# Designing a minibinder against an Aneurinibacillus PilZ domain protein

The target is a PilZ domain protein from Aneurinibacillus, or possibly one domain of it.

Target sequence: MQYKRQEGFRLAFPDGLAGTFRILRLEEKNVNSREGDALIHDISPKGAKFSTALDLPLYRGELEVSLHFTLYHEPFDIRGILKWQQEKMGRQVYGMTFLADSYRESELLSELKEYHKEHRQGDK

Starting binder: DEREVLRRLDRHFRREARRRGDEALYRRLQRLREEAARAYRAGRRRGESAEDILTILILDISLGGFAATLQ

Predicted starting complex, target first:
């Protein structure tokens, strides 16, 4: 994974990128929930930070979700494990690490770079 | 038992609706009480613990219903 070495590439969304999430699994149990609304705060080639109103039970064990979003033209639907949780203003913020076998990291990185290029005003 | 799980669900969603300022969340629980009871009984027949079933019910109801739990 050559792009794993491009450290620091993280695309932030100051106003949030609208997406959805679905709970797939809690430990060994399949959940396969409905989609919930997600507001994505940043995306890197290996993970994302998003928020939702839902307080997910990370204290019960490993929680696998899928995150759905469109950066440019193609939708991404990436599976990941929630790693941490933080409450802010009545909402819940989650850090998520993507599962390597659920997506093509190089395709995500390419789309992130193109998105960044078209939205360079955020660099100021 | 079933009655205890339903009481815990009620307490949870009443608290969450108040915390979030979202009374529709509590109304959703009320609409889904019978489905929650059925899902609890089904999970117990599969040998699942009451605590695990409660956790899954909270997730399903929070996200708008039982489509995932009736599969």
């Amino acid at each position: 994974m050559q792009y794993k070495r491009q450290e620091g590439f993280r695309l932030a969304f100051p106003d949030g990128l609208a997406g959805t999430f679905r709970i797939l699994r809690l430990e060994e149990k399949n959940v396969n929930s409905r989609e919930g609304d997600a507001l994505i705060h940043d995306i890197s080639p290996k993970g994302a930070k998003f928020s939702t109103a839902l307080d997910l039970p990370l204290y019960r064990g490993e929680l696998e979700v899928s995150l759905h979003f469109t950066l440019y033209h193609e939708p991404f639907d990436i599976r990941g494990i929630l790693k941490w949780q933080q409450e802010k203003m009545g909402r819940q913020v989650y850090g998520m690490t993507f599962l390597a076998d659920s997506y093509r990291e190089s395709e995500l990185l390419s789309e992130l770079k193109e998105y960044h290029k078209e939205h360079r005003q955020g660099d100021k | 038992d079933e009655r205890e799980v339903l009481r815990r669900l009620d307490r949870h969603f009443r608290r969450e609706a108040r915390r979030r300022g979202d009374e529709a969340l509590y109304r959703r629980l009320q609409r889904l009480r019978e489905e929650a009871a059925r899902a609890y009984r089904a999970g117990r027949r599969r040998g699942e613990s009451a605590e695990d079933i409660l956790t899954i019910l909270i997730l399903d109801i929070s996200l708008g219903g039982f489509a995932a739990t009736l599969q």

All structures and binding effects described here are computed, and only experiments could confirm them.

## p.Leu63Ala

Problem: What happens when Leu63, in a binder loop, shrinks to alanine?

Solution: The variant ranks lower than the starting design, which remains the current lead. Leucine rests against target Ile23 and Leu54, and alanine is probably too short to cover them. The variant cannot be placed reliably on the target.

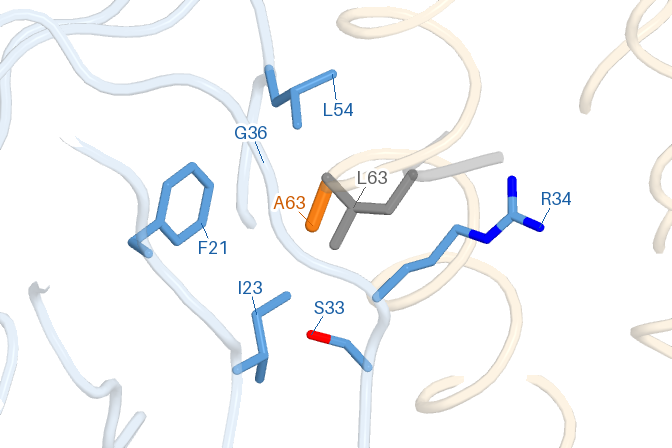
p.Leu63Ala near target Phe21, Ile23 and Leu54, with the old side chain gray, the new one orange and target residues blue. These views use one predicted model apiece and draw its polar contacts as dashes; only those that persist from model to model count as bonds in the text.

## p.Ser62Leu

Problem: How does leucine fare in place of Ser62, in the binder's third helix?

Solution: It is predicted to be deleterious and is dropped. Serine sits against target Leu54, whereas the variant has no dependable binding mode. A larger side chain may not fit here.

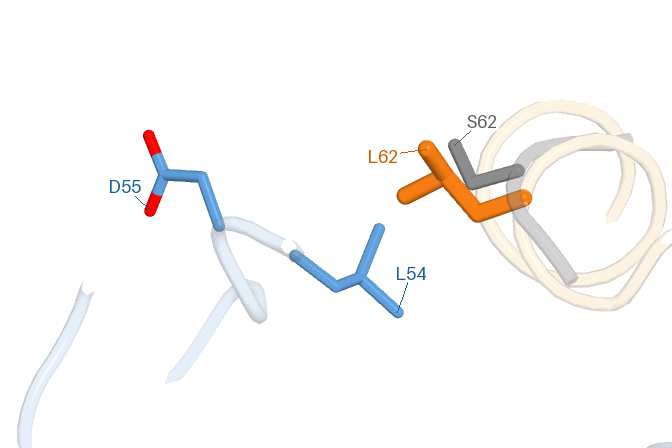
p.Ser62Leu laid onto the earlier design's pose, beside target Leu54 and Asp55.

## p.Arg31Ala/p.Asp60Glu/p.Ile61Leu

Problem: What comes of combining one replacement in the second helix with two in the third?

Solution: The variant ranks higher and becomes the current lead. Binder Asp60 only grazes target Val31 and Ser33, while Glu60 lies against Val31 and Asn32 and hydrogen-bonds to the Asn32 backbone. Binder Leu59 also gains target Leu26, and binder Leu63 gains target Phe21 and Gly36. Binder positions 31 and 61 make no lasting contact before or after. Glutamate's extra reach is a plausible cause, though no variant isolates it.

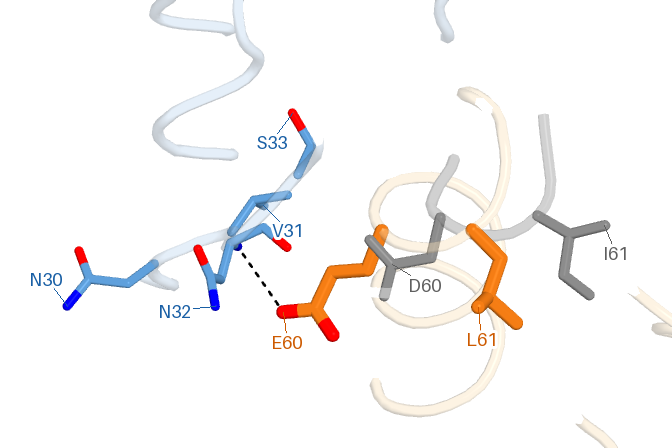
p.Asp60Glu/p.Ile61Leu near target Asn30, Val31, Asn32 and Ser33.

## p.Leu32Asp

Problem: What if Leu32, in the binder's second helix, becomes a charged aspartate?

Solution: This is expected to enhance affinity and is carried forward. Neither residue keeps contact with the target, so the interface offers no explanation.

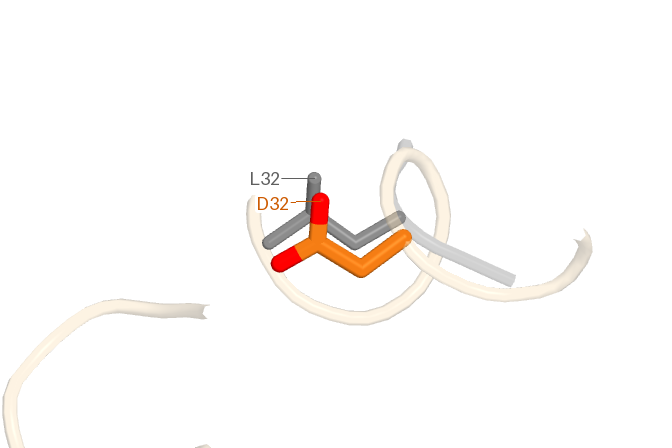
p.Leu32Asp, with no target residue close enough to draw.

## p.Ala67Glu

Problem: Does glutamate suit binder loop position 67?

Solution: It underperforms in silico, so alanine stays. Ala67 nestles against target Asn32, Ser33 and Arg34. Glutamate adds a salt bridge to target Arg22 but loses Ser33, suggesting that close fit matters more here than charge pairing.

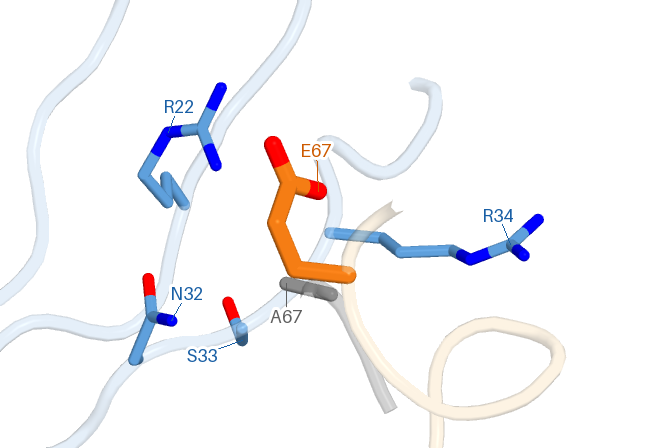
p.Ala67Glu near target Arg22, Asn32, Ser33 and Arg34.

## p.Arg28Met/p.Leu59Ile/p.Thr69Ser

Problem: How do these replacements, in the second helix, third helix and terminal loop, act together?

Solution: They rank lower and are set aside. Binder Leu59 touches target Ile23, Leu26, Val31 and Pro57, but isoleucine, which branches nearer the backbone, keeps only Ile23 and Pro57. Binder Ala67 also loses target Arg34.

These losses may outweigh the other changes: binder Met28 removes a positive charge near target Arg34, Ser69 brushes target Asn32, and Asp52 gains a salt bridge to target Arg60. No single replacement can be blamed.

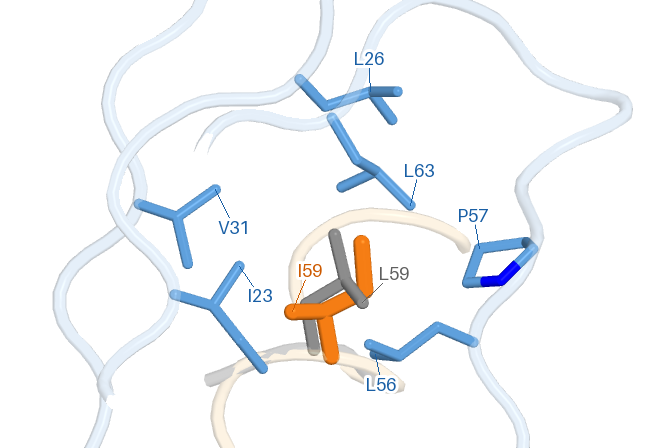
p.Leu59Ile among target Ile23, Leu26, Val31 and Pro57.

## p.Leu63Glu

Problem: What does a negative charge do at binder position 63?

Solution: It is expected to reduce affinity sharply, and leucine is retained. In the current lead, Leu63 contacts target Phe21, Ile23, Arg34, Glu35, Gly36 and Leu54. Glutamate keeps only Arg34 and Leu54, and binder Gly64 loses its backbone hydrogen bond to Arg34. This partly hydrophobic site probably accommodates a charge poorly.

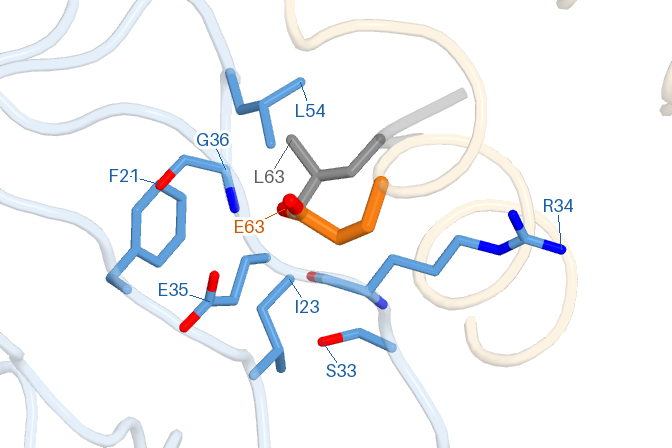
p.Leu63Glu among target Phe21, Ile23, Arg34 and Leu54.

## p.Glu60Tyr

Problem: How does an aromatic ring compare with Glu60 in the binder's third helix?

Solution: Tyrosine ranks far lower, so glutamate stays. The ring leans on target Ser33, giving up both Val31 and the hydrogen bond to the Asn32 backbone. Binder Leu63, Gly64 and Phe66 all lose their contacts with target Arg34, suggesting that the bulk disturbs the neighbouring loop.

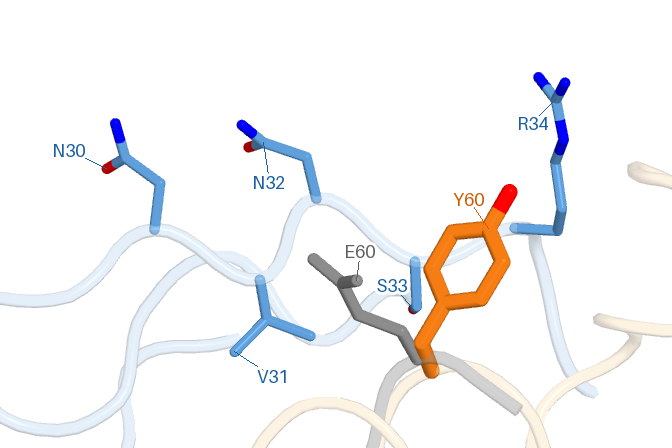
p.Glu60Tyr beside target Val31, Asn32, Ser33 and Arg34.

## p.Glu60Met/p.Leu63Val/p.Ala68Ile

Problem: What follows from three hydrophobic replacements across the third helix and terminal loop?

Solution: The set is predicted to be strongly deleterious and is discarded. No reliable bound arrangement emerges. Methionine lacks the carboxylate of binder Glu60, and valine has less reach than binder Leu63, while Ala68 has no lasting contact to lose. Their separate effects are unknown.

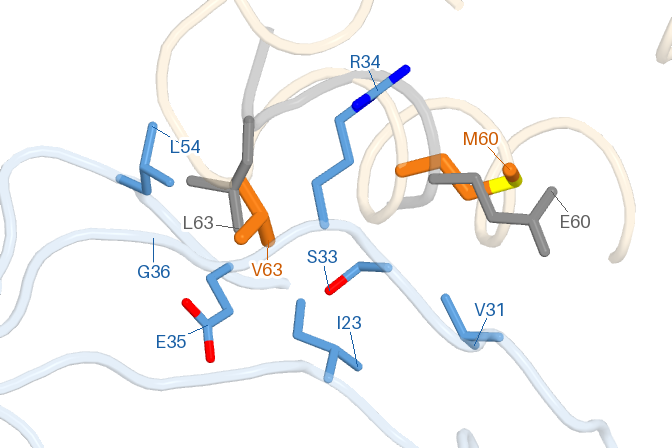
p.Glu60Met/p.Leu63Val near target Ile23, Val31, Arg34 and Leu54.

## p.Leu59Phe

Problem: Does phenylalanine suit position 59 in the binder's third helix?

Solution: It underperforms by a wide margin in silico, and leucine stays. The ring keeps target Ile23, Leu26 and Pro57 and trades Val31 for the target's Leu56 and Leu63. Meanwhile, binder Ser62 loses target Leu54, Gly65 loses its hydrogen bond to target Arg34, and Glu16 meets the like-charged target Asp55. Making room for the ring may shift the whole binder.

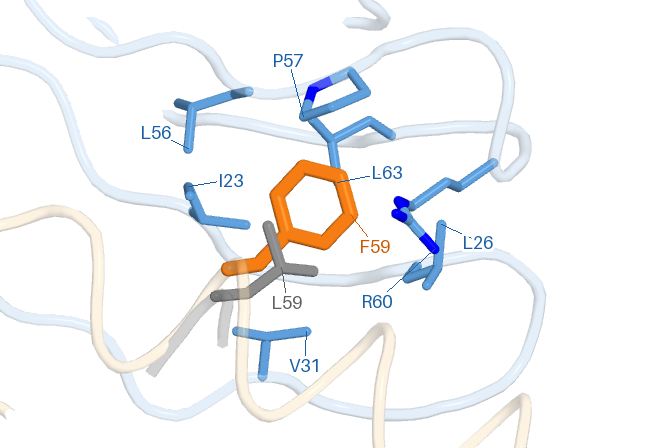
p.Leu59Phe among target Ile23, Leu26, Val31, Leu56, Pro57 and Leu63.

## p.Glu48Asp

Problem: What if the acid at binder loop position 48 is shortened?

Solution: The replacement is predicted to be neutral and is not adopted. Glutamate rests against target Lys29, while aspartate forms a salt bridge with it, apparently an even trade.

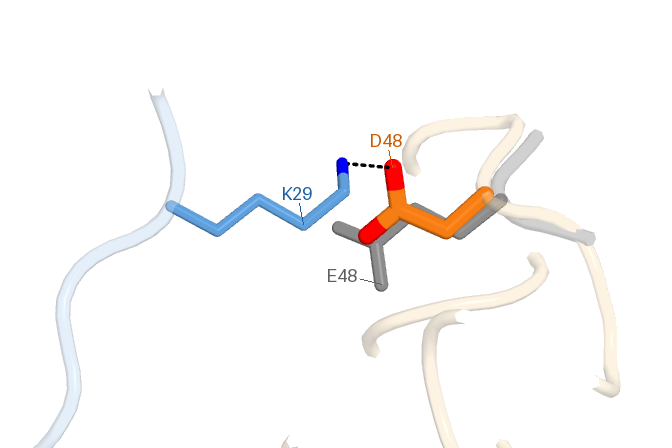
p.Glu48Asp beside target Lys29.

## p.Ser62Tyr

Problem: How does tyrosine, which also bears a hydroxyl, compare with binder Ser62?

Solution: It ranks far lower, leaving serine in place. Both touch target Leu54, but in the variant binder Leu63 loses target Phe21. Together with the leucine result, this suggests limited room at binder position 62.

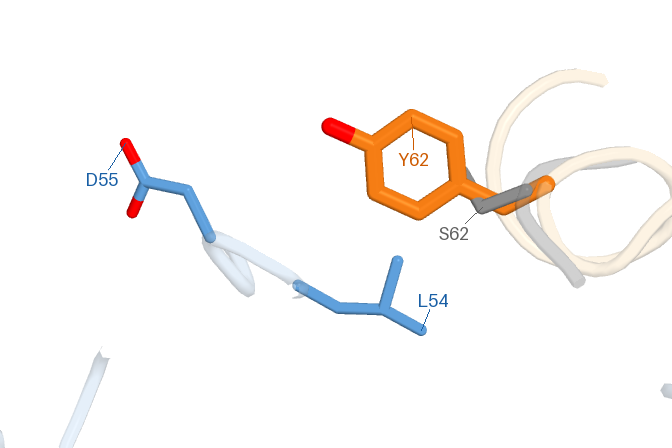
p.Ser62Tyr beside target Leu54 and Asp55.

## p.Ala67Arg

Problem: What does a positive charge do at binder position 67?

Solution: The variant ranks about level with the current lead, which keeps alanine. Arginine holds on to target Asn32 and Ser33 and exchanges Arg34 for Arg22, despite their shared positive charge. Keeping Ser33, which glutamate loses, may explain the tolerance.

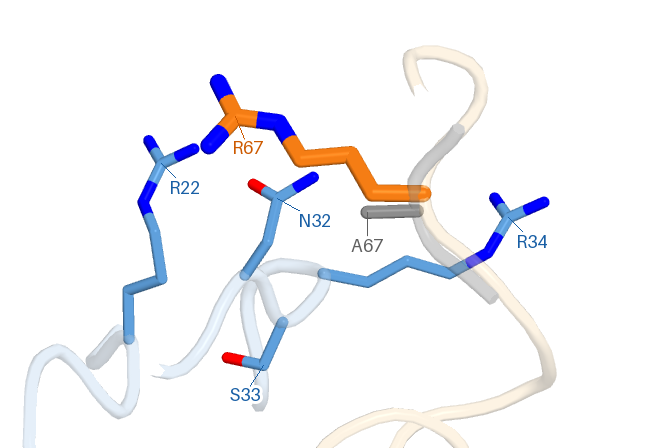
p.Ala67Arg near target Arg22, Asn32, Ser33 and Arg34.

## p.Glu51Asp

Problem: Does side-chain length matter at Glu51 in the binder's third helix?

Solution: Shortening it is expected to leave affinity about unchanged, and glutamate is retained. Aspartate loses the packing against target Arg60 but preserves the salt bridge, so either acid seems adequate.

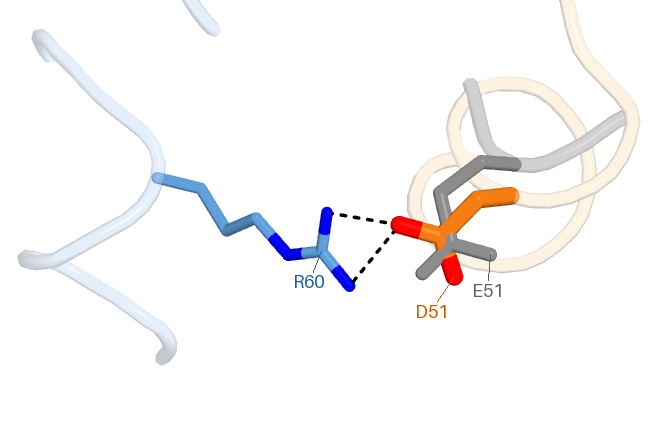
p.Glu51Asp beside target Arg60.

## p.Ala31Arg/p.Ser62Gly/p.Gly64Asp

Problem: What happens when the binder regains Arg31, loses the Ser62 side chain and takes an acid at loop position 64?

Solution: A large reduction in affinity is expected, and none of the three is kept. Binder position 31 stays clear of the target, and Gly62 lets go of target Leu54. Binder Asp64 and Asp52 gain salt bridges to target Arg34 and Arg60, respectively. However, the backbone hydrogen bonds from binder positions 64 to 66 to Arg34 disappear, and Ala67 loses target Asn32. The loop may need glycine's flexibility at 64, though the replacements are not tested separately.

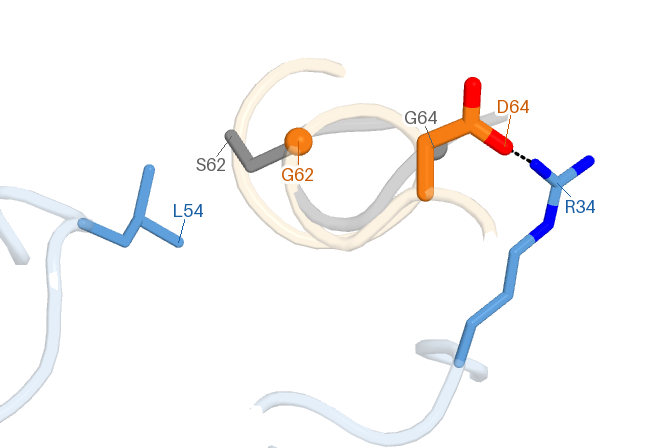
p.Ser62Gly/p.Gly64Asp near target Arg34 and Leu54.

## p.Phe66Asp

Problem: How does aspartate fare in place of Phe66 in the binder's loop?

Solution: It is predicted to be deleterious, so phenylalanine stays. Binder positions 65 and 66 lose their backbone hydrogen bonds to target Arg34, and Ala67 leaves target Asn32 and Ser33. A new backbone hydrogen bond from binder Gly64 to target Glu35 and a salt bridge from binder Asp52 to target Arg60 apparently do not compensate.

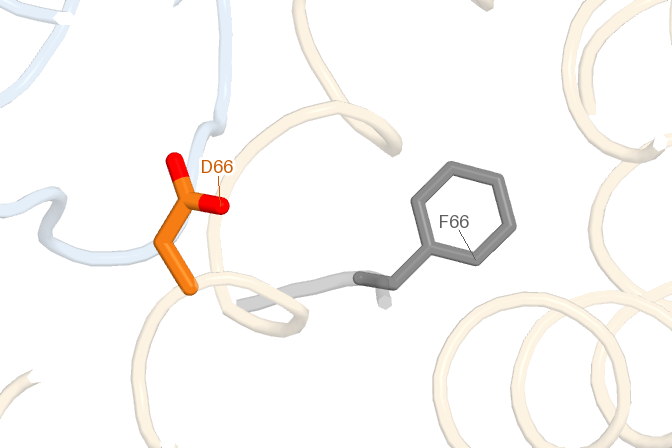
p.Phe66Asp, with the old binder laid onto the new pose and no target residue near enough to draw.

## p.Leu29Phe

Problem: What if Leu29, in the binder's second helix, becomes aromatic?

Solution: The variant outperforms the current lead in silico and takes its place. Neither side chain engages the target steadily, so the contacts do not explain the gain. An effect on the binder's own fold is one possibility.

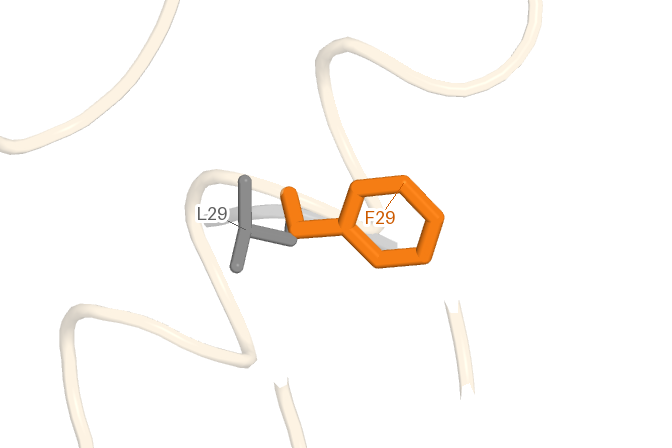
p.Leu29Phe, with no target residue within drawing range.

## p.Phe66Met

Problem: How does a flexible hydrophobic chain compare with binder Phe66?

Solution: Methionine ranks lower and is not carried forward. The backbone hydrogen bond to target Arg34 gives way to a glancing touch, although binder Leu63 picks up target Ile23. Since aspartate loses the same bond, phenylalanine may help hold the loop in shape.

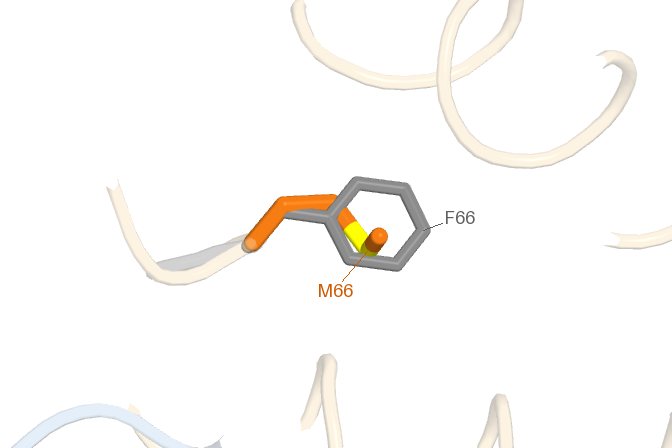
p.Phe66Met, with no target residue close enough to show.

## The final design

The best design carries p.Leu29Phe/p.Arg31Ala/p.Leu32Asp/p.Asp60Glu/p.Ile61Leu. It ranks far higher than the start, and its interface is predicted with confidence.

Final binder: DEREVLRRLDRHFRREARRRGDEALYRRFQADREEAARAYRAGRRRGESAEDILTILILELSLGGFAATLQ

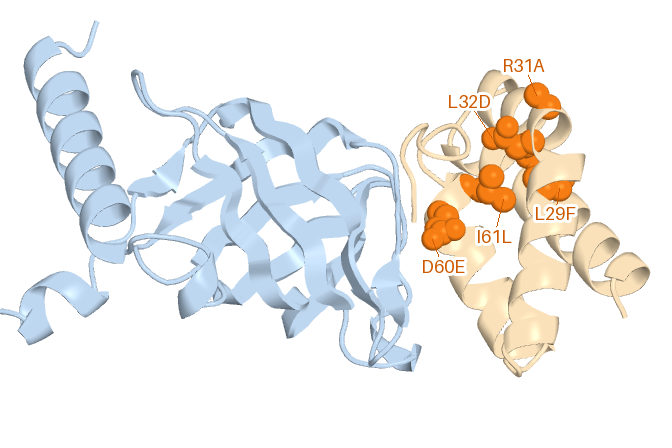
The final complex, with the target pale blue, the binder pale orange and side chains that differ from the start as orange spheres.

## What this target wants from a binder

The predictions favor two leucine anchors. Binder Leu59 covers target Ile23, Leu26, Val31 and Pro57, while binder Leu63 sits against target Phe21, Arg34, Gly36 and Leu54. Between them, the preferred binder residues are glutamate at 60, reaching target Val31 and the Asn32 backbone, and a small serine at 62, against target Leu54.

In the binder's loop, the models favor Gly64, Gly65 and Phe66, whose backbones hydrogen-bond to target Arg34, followed by alanine or arginine at 67. Binder Arg19, Thr55 and Ile56 also contact the target but are never varied. Either acid serves at binder positions 48 and 51, and Phe29 and Asp32 are predicted to help without steady target contact.

The predictions argue against resizing either leucine, placing an acid at binder position 63 or 67, putting tyrosine at 60 or bulk at 62, and replacing Phe66. Here, variants that gain a salt bridge while loosening the loop's hold on the target consistently rank lower.